Designing a minibinder for an Aliivibrio glyoxalase-like protein

An aspartate on a strand is the landmark of this site, offering a partner both its charged side chain and its backbone. It belongs to the target, a putative glyoxalase/bleomycin resistance protein from Aliivibrio, and lies beside helices that mix nonpolar and charged residues. Every structure and binding effect described here, however believable, is computed rather than measured.

Target sequence: MTQFEHANLTVPNIDAAIAFLLNAAPDFRIKADQNPEGKQRWVHIGNNTCYFALQEPHDSLTSIDNRKPYQNIAINHIGMIVENLDSIQNKLLSLGYEQNGDITQEKYGRRIYFYDKAHFEWELVEYNSEKEEERYYYE

Starting binder: NSYPDIQVANAVRALRFMLDVLEEAEAPVEILEDIEEQYLEYVEENEDSEYYEKLEELLERARELLEKAREKAAAQ

Predicted structure:
């Protein structure tokens, strides 16, 4: 069975990404955090079935301001399913995280977007149905 | 345990960053109770790690934040 196993992301700050993910995805754990001599730090963070591989830019002049979703050839968003979007939203707001835009309401689910403390954007998704034909219904 | 010890040694920075976020936000009791439980789990799972003392320091800091939050809530 083919499964989505990981995504490899360059983020502006690994520690900021970890802090966000541990608050937004309670079953995530740091699986590896390596800083080999002469090489870039890398981190794997996830649950028992999937993870993110995180690193920071090799060029110190690269900025999050250079990232332009939908304009550059790149991954725009990665959605994470959460069980209680209202609870996670309230938690993240109470911790000073910045929400990007309003909740997007769909028939069988909702989506929200948050910046981490280094301004990398994450997407959270809640579905109110376990049926496959309902989860991916966009009308 | 090769993987758990490496994770503990390398995670301390991230767990400290987390506490900085929670302290600056003056996080409420409920969030800090969850954090204390999670950090206690790290401590209990890694008693054999040479980085055990650093985990204990982080847990103690989390407990201090929780105590402050409880005192604030009780005063209101």
């Amino acid at each position: 069975m083919t499964q989505f196993e990981h995504a490899n992301l360059t983020v502006p700050n690994i520690d900021a990404a970890i802090a966000f993910l541990l608050n937004a995805a309670p079953d995530f754990r740091i699986k590896a955090d390596q800083n080999p001599e002469g090489k870039q730090r890398w981190v794997h963070i996830g649950n028992n079935t999937c993870y993110f591989a995180l690193q920071e830019p090799h060029d110190s002049l690269t900025s999050i301001d250079n990232r332009k979703p939908y304009q550059n050839i790149a991954i725009n968003h990665i959605g994470m399913i959460v069980e209680n979007l209202d609870s996670i939203q309230n938690k993240l707001l109470s911790l000073g995280y910045e929400q990007n835009g309003d909740i997007t309401q769909e028939k069988y689910g909702r989506r929200i977007y948050f910046y981490d403390k280094a301004h990398f954007e994450w997407e959270l998704v809640e579905y109110n149905s376990e049926k496959e034909e309902e989860r991916y219904y966009y009308e | 345990n090769s993987y758990p010890d490496i994770q503990v040694a390398n995670a301390v920075r991230a767990l400290r960053f987390m506490l900085d976020v929670l302290e600056e936000a003056e996080a409420p009791v409920e969030i800090l109770e969850d954090i204390e439980e999670q950090y206690l789990e790290y401590v209990e799972e890694n008693e054999d790690s040479e980085y055990y003392e650093k985990l204990e320091e982080l847990l103690e800091r989390a407990r201090e934040l929780l105590e402050k939050a409880r005192e604030k809530a009780a005063a209101q």

The 76-residue binder meets the target mostly through its first helix. There Q7 and N10 hydrogen-bond to the backbone of target K31 and D33, respectively, and binder R13 forms a salt bridge with target D15. Binder A14, F17, M18, V21, L22 and A25 make a nonpolar stripe against the target. From the second helix, I31 touches target K91 and L95, and E41 pairs with target R29. Each candidate is built from, and compared with, the incumbent, the best design so far.

1. Q: What happens with Q7T and A11L in the first helix and Q38M in the second? A: The candidate comes out far ahead in the prediction and becomes the incumbent. Binder T7 gives up the glutamine's contacts with target K31 and A32, instead pairing backbone to backbone with D33 and hydrogen-bonding to the N35 backbone. Binder M38 reaches target L22 and R29, where Q38 had no lasting contact, while position 11 still only grazes the target. Binder D5 and Y42 also gain hydrogen bonds to the target strand. Strand pairing and added packing may both contribute.

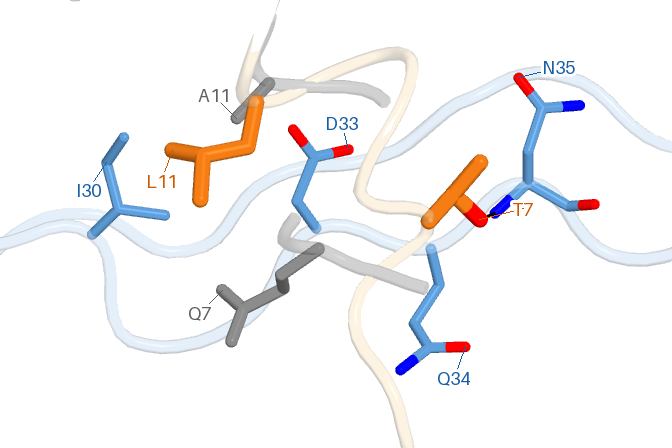
Q7T and A11L near target I30, D33, Q34 and N35, with old side chains gray, new ones orange and target residues blue. The close-ups each come from a single predicted structure, whose polar contacts are dashed; the text follows the consensus of the predictions, so the two can differ.

2. Q: How does the binder fare with M18I in the first helix and A27E and P28T in the following loop? A: The modelled interaction gets much weaker, and the incumbent stays. Binder M18 had rested on target A19, L22 and N23, whereas the loop residues only brushed target S94 and L95. The candidate has no reliable placement, so the cause is uncertain. Branched isoleucine may fit less well than flexible methionine, or the loop may need its rigid proline.

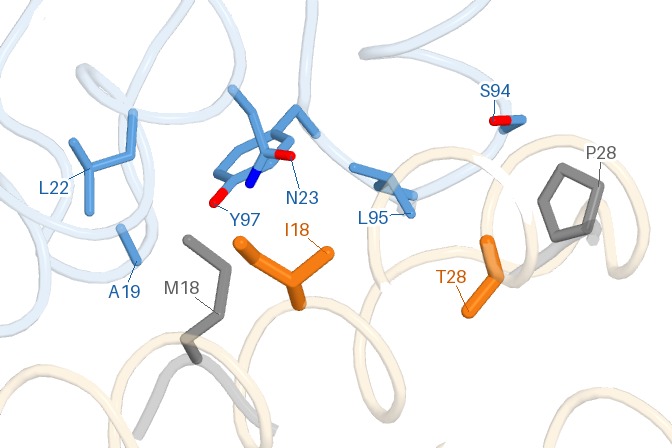
M18I and P28T with target A19, L22, N23, S94 and L95.

3. Q: What follows from V21A in the first helix, P28R in the loop and I31V in the second helix? A: By the model, this candidate is far less likely to bind, and it is dropped. Binder V21 had touched target Y97 and K117, and binder I31 had touched target K91 and L95. No dependable pose shows the new contacts. Alanine may be too small at 21, and arginine both removes the proline and brings positive charge near target K91.

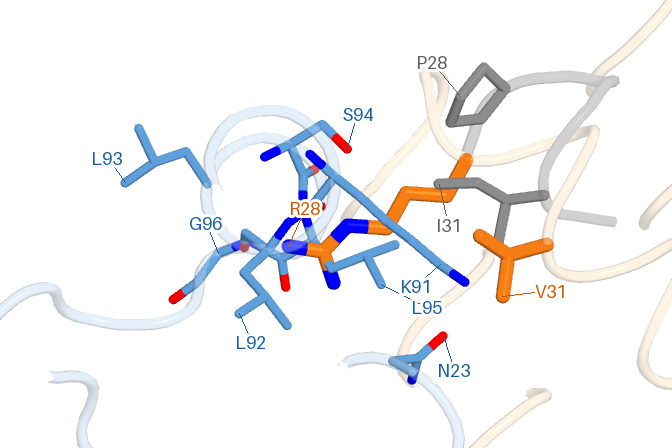
I31V and P28R beside target K91, S94 and L95.

4. Q: What do A14V and V21I, both on the first helix, do? A: They are computed to be favorable and are carried forward. Binder V14 keeps the alanine's contact with target I18 and adds D15. Binder I21 stays on target K117 but leaves Y97, and binder M38 loses target R29. Slightly larger nonpolar side chains probably fill the interface better, though neither change is tested alone.

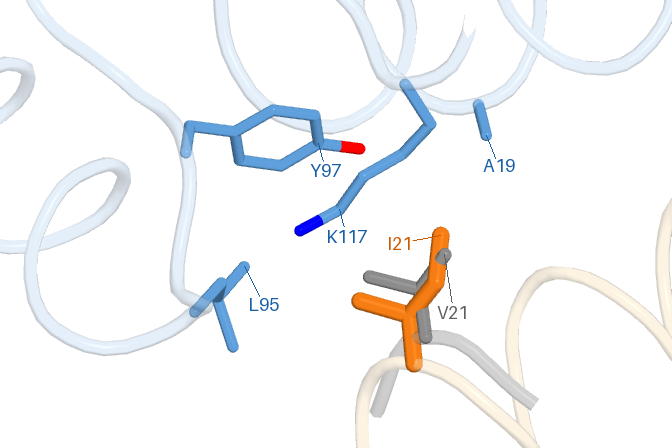
V21I among target A19, L95, Y97 and K117.

5. Q: How do F17V, midway along the first helix, and I31V in the second affect the design? A: The pair is predicted to be very harmful and is not kept. The ring of binder F17 had spanned target D15, A16, A19 and K117, and valine holds on to none of them. Binder V31 retains target K91 but loses L95. Removing the broad aromatic surface is the likelier cause.

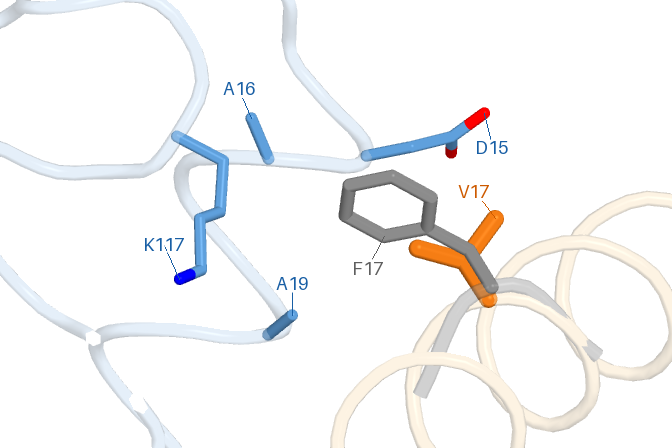
F17V facing target D15, A16, A19 and K117.

6. Q: What is the effect of D5T, N10Y and V14H along the first helix? A: The candidate falls far behind in the prediction, leaving the incumbent in place. The backbone of binder D5 had bonded to target D33 and Q34, binder N10 to target D33 and N35, and binder V14 had sat against target D15 and I18. The model cannot place the candidate with confidence. Rings at 10 and 14 may be too bulky where the helix runs close to the target.

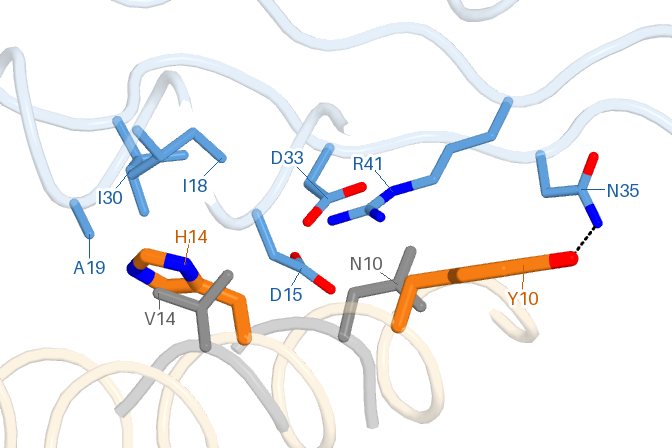
N10Y and V14H near target D15, I18, D33, N35 and R41.

7. Q: What about N1Q and P4S, in the binder's opening loop? A: Together they are computed to be unfavorable, so the incumbent stands. Position 1 has no lasting contact in either form. Binder S4 gains a hydrogen bond to target Q34 that proline lacked, and binder Y3, I6 and T7 add strand contacts, but binder N10 loses its bond to target N35. That loss may outweigh the gains, although the contacts do not clearly explain the result.

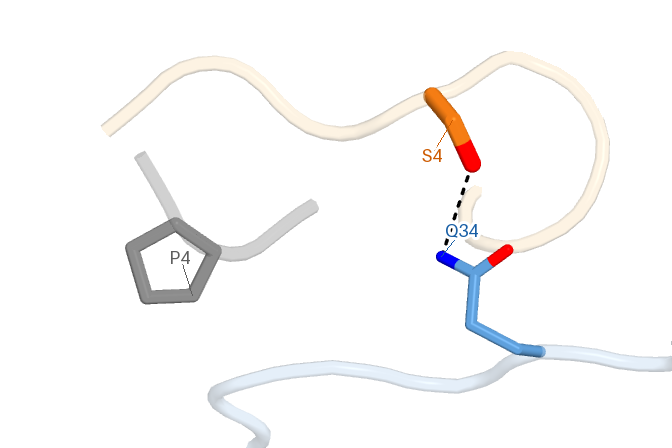
P4S next to target Q34.

8. Q: Where do F17W, M18T and A25D, all in the first helix, leave the design? A: It is less likely to bind, by the model, and is set aside. Binder W17 keeps target A19 and K117 but trades D15 and A16 for Y97. Binder T18 leaves target A19 and L22 for a hydrogen bond to N23 and contact with L95, while binder D25 loses the alanine's hold on target L95. The binder shifts, and its T7 no longer bonds to target D33. Reshaping the nonpolar stripe seems to disturb the strand pairing some distance away.

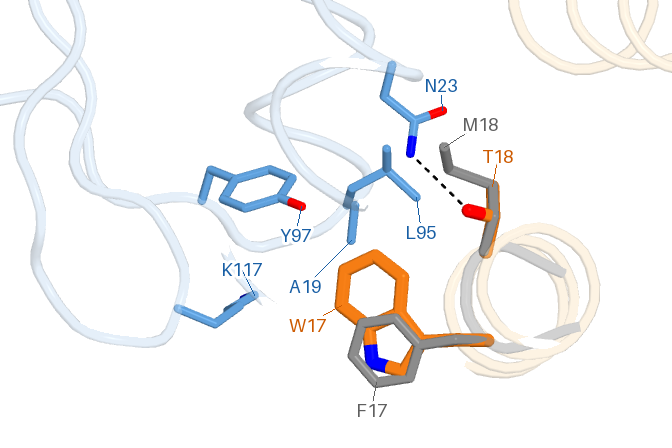
F17W and M18T with target A19, N23, L95, Y97 and K117.

9. Q: What happens when the first helix takes D5H, N10R and A25W? A: The modelled interaction weakens sharply, and none of the changes is kept. Binder D5 and N10 had bonded around target D33, and binder A25 had lain against target L95. With no trustworthy pose, explanations are tentative: arginine at 10 could be repelled by target R41, and tryptophan needs far more room than alanine.

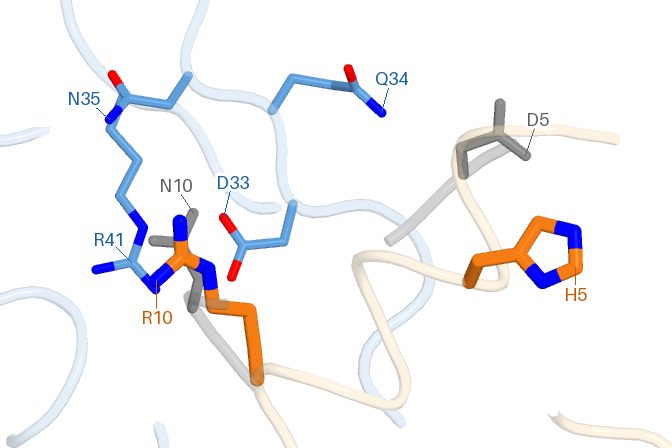
N10R and D5H near target D33, Q34, N35 and R41.

10. Q: How does P4G in the opening loop combine with N10H and F17E in the first helix? A: The set is computed to be strongly unfavorable and is discarded. No convincing complex emerges. Binder P4 had no stable contact, but N10 had bonded to target D33 and N35, and binder F17 had covered target A16 and A19. Glutamate replaces that ring with a negative charge near target D15, which plausibly adds to the cost of losing the asparagine.

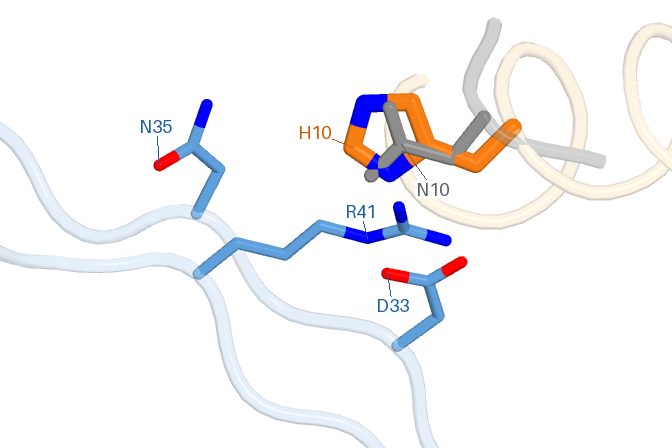
N10H beside target D33, N35 and R41.

11. Q: What comes of D5Q, I6T and N10Q, early in the first helix? A: This candidate ends up far behind the incumbent in the prediction and goes no further. Binder Q5 loses the backbone bonds to target D33 and Q34, and binder T6 swaps packing on target I30 for a bond to Q34. Binder Q10 still touches target D33 but no longer bonds to it or to N35, and binder F17 slips off target K117. One extra methylene at 10 may be enough to misplace the amide.

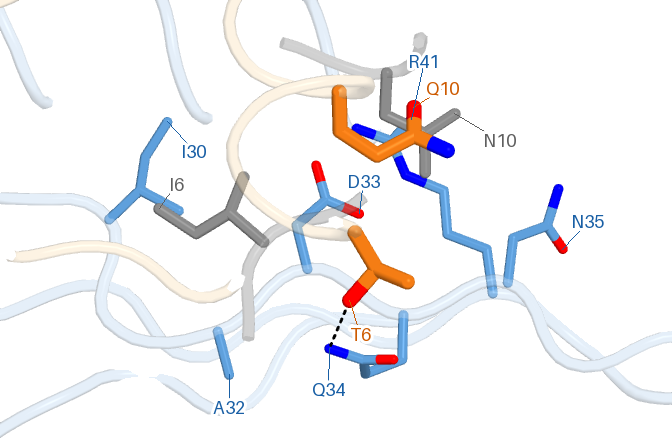
N10Q and I6T along target I30, D33, Q34 and N35.

12. Q: And if I6T is paired with D34E in the second helix? A: The pair is predicted to be harmful, and the incumbent remains. Binder T6 gives up the isoleucine's contact with target I30 and only skims D33 and Q34. Binder E34 forms a salt bridge with target K91, where aspartate had no steady partner. Exposed salt bridges often add little, and this one may not repay the packing lost in this setting.

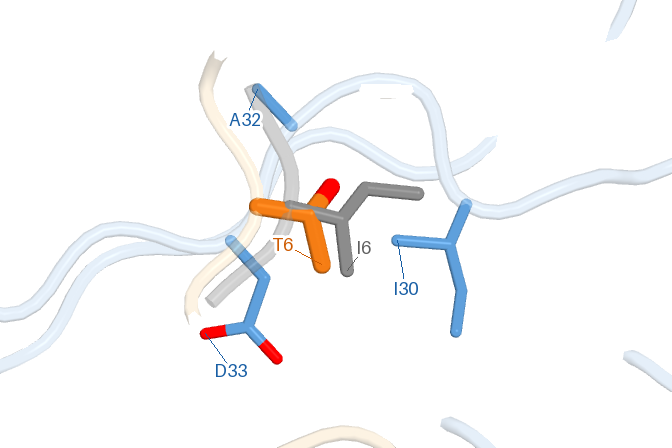
I6T near target I30, A32 and D33.

13. Q: What results from N1Q at the binder's tip, L22Q in the first helix and I31V in the second? A: The modelled interaction gets stronger, making this the incumbent. Binder Q1 stays free of the target, Q22 still lies on target L95, and binder V31 still meets target K91 and L95. The gains are nearby, as binder I21 reaches target L95 and binder P28 settles on target S94. The changes may let this end of the binder sit closer.

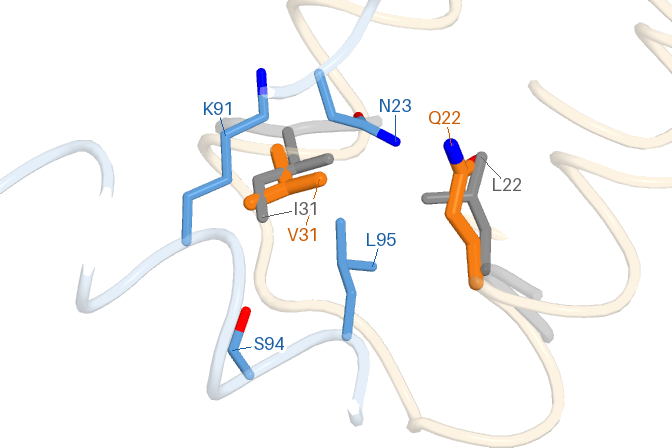
I31V and L22Q with target N23, K91, S94 and L95.

14. Q: How do I21R and Q22N in the first helix work with I35A in the second? A: Binding becomes much less likely, by the model, and the changes are dropped. Binder I21 and Q22 had both leaned on target L95, with I21 also on target K117, while binder I35 had only grazed target N23. The new pose is too uncertain to read. Arginine beside target K117 may be repelled, and the shorter asparagine may not reach its partner.

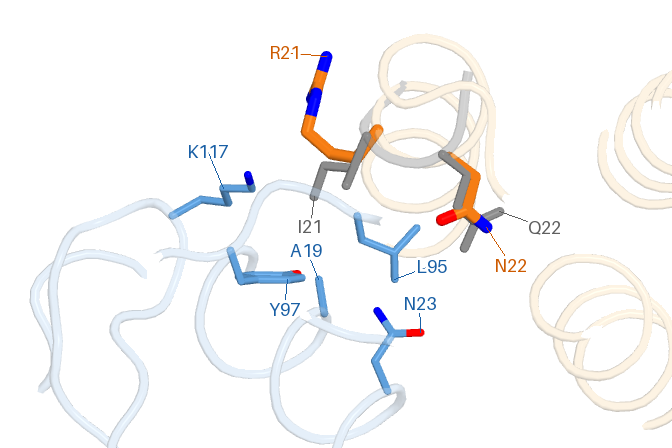
I21R and Q22N near target N23, L95, Y97 and K117.

15. Q: What do D5Y, N10D and V14A do to the first helix's fit? A: They are predicted to be very harmful, so the incumbent holds. The original residues had engaged target D33, Q34 and N35, along with D15 and I18, and the candidate finds no credible pose. Aspartate at 10 cannot donate hydrogen bonds as asparagine does and would face the like charge of target D33. Alanine at 14 probably gives up packing too.

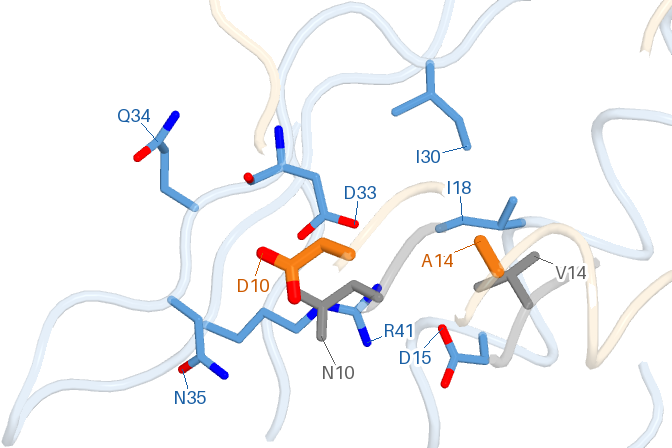
N10D and V14A beside target D15, I18, D33 and N35.

16. Q: What is the outcome of I21F in the first helix with Y42E in the second? A: The combination is computed to be highly unfavorable and is not adopted. Binder F21 keeps target L95 and K117 and adds A19 and Y97, while binder E42 loses the tyrosine's faint contact with target R29 and I30. These contacts do not explain so large a drop. The new ring may crowd its neighbors, or the tyrosine may matter more than it appears to.

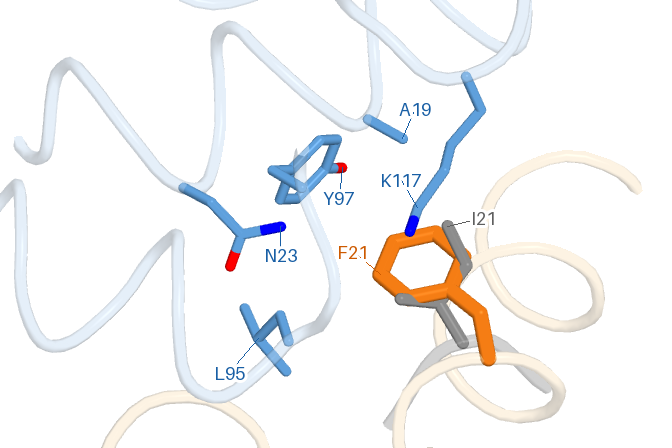
I21F among target A19, L95, Y97 and K117.

17. Q: How does the design respond to P4S in the opening loop, with T7Q and V31I restoring starting residues? A: It comes out behind in the prediction, and the incumbent is unchanged. Binder Q7 touches target D33 without the threonine's hydrogen bonds. Binder D5 loses its backbone bonds to the strand, and binder I6 leaves target I30. Binder S4 finds no lasting partner and I31 has the same partners as valine, so position 7 is the leading suspect.

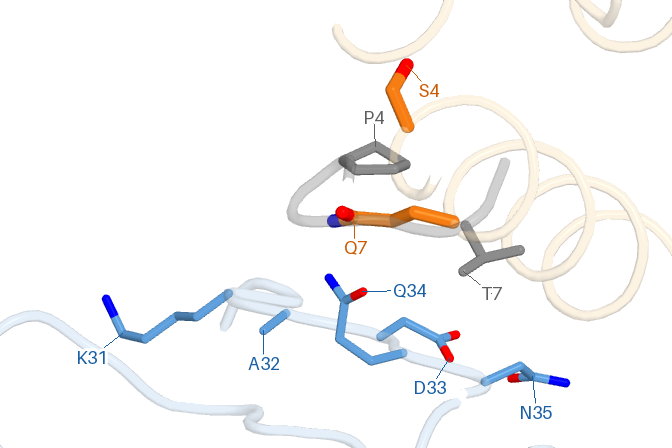
T7Q and P4S along target K31 through N35.

18. Q: What happens with P4S and I6T near the binder's start, plus Y39I in the second helix? A: The candidate is more likely to bind, by the model, and takes over as the incumbent. Binder S4 hydrogen-bonds to target Q34, which proline only brushed, and position 6 moves from target I30 to Q34 and N35. Binder Y3 and N10 gain bonds to the backbone of target I30 and D33, while binder D5 loses its strand bonds. Position 39 makes no steady contact either way. P4S and I6T each appeared in losing candidates, so their value may depend on each other or on the surrounding sequence.

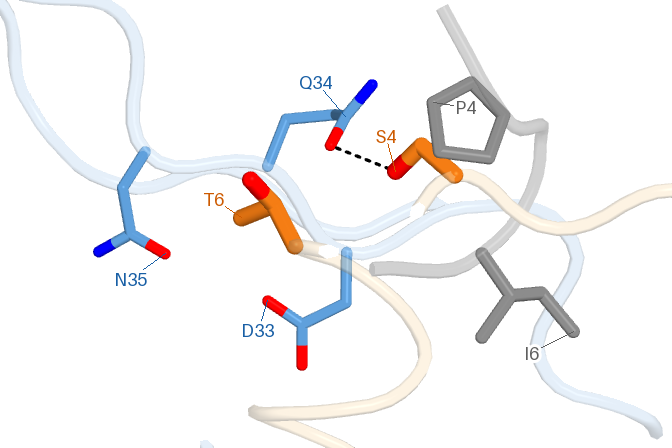
I6T and P4S beside target D33, Q34 and N35.

19. Q: What do F17Y and A25V in the first helix bring, along with E45R in the second? A: They are predicted to be harmless but no real gain, so the incumbent stays. Binder Y17 keeps only target A19 from the phenylalanine's contacts, and binder V25 touches target L95 as alanine did. Position 45 remains without a partner, and binder I21 loses target L95. The thinner contacts do not explain the even result, though keeping a ring of similar size at 17 may help.

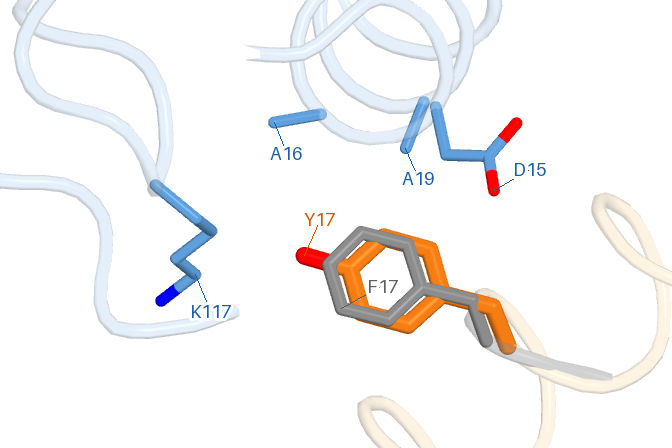
F17Y facing target D15, A16, A19 and K117.

The best design overall is candidate 18, which comes out far ahead of the start in the prediction and has a confidently modelled interface. It carries N1Q, P4S, I6T, Q7T, A11L, A14V, V21I, L22Q, I31V, Q38M and Y39I.

Final binder: QSYSDTTVANLVRVLRFMLDIQEEAEAPVEVLEDIEEMILEYVEENEDSEYYEKLEELLERARELLEKAREKAAAQ

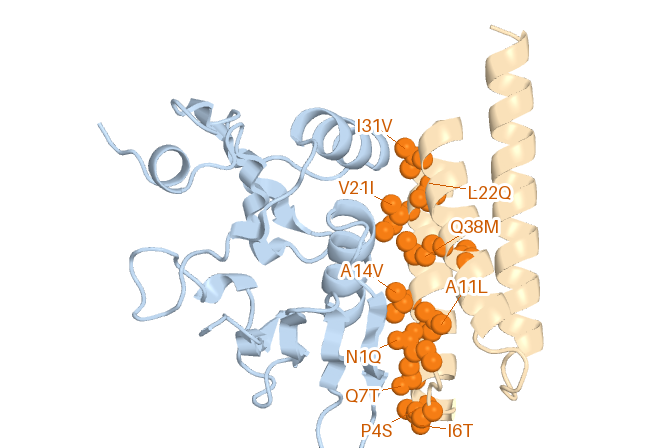
The whole final complex, with the target pale blue, the binder pale orange and side chains that differ from the start as orange spheres.

The predictions favor a binder that hydrogen-bonds along the target from I30 to N35 and lays a mostly nonpolar stripe across the neighboring helices. Since changes always come in groups, each positional preference is an inference. Around target D33, compact polar residues fare best: threonine at binder position 7 and asparagine at 10, supported by S4 and T6 together. Every candidate that replaces binder N10 falls far behind.

Over target D15, I18, A19 and L22, the predictions favor valine at binder position 14, a phenylalanine-sized ring at 17, and methionines at 18 and 38, with binder R13 pairing with target D15. Around target K91, S94 and L95, they favor the modest side chains of binder I21, Q22, A25, P28 and V31, with binder D34 making a salt bridge at the rim.

The model disfavors sets of changes that put bulk or charge at binder positions 10 or 21, remove the ring at 17, or replace M18, P28 or Y42. An added contact is not enough by itself to improve predicted binding, especially when the hydrogen bonds from binder T7 and N10 are lost in exchange.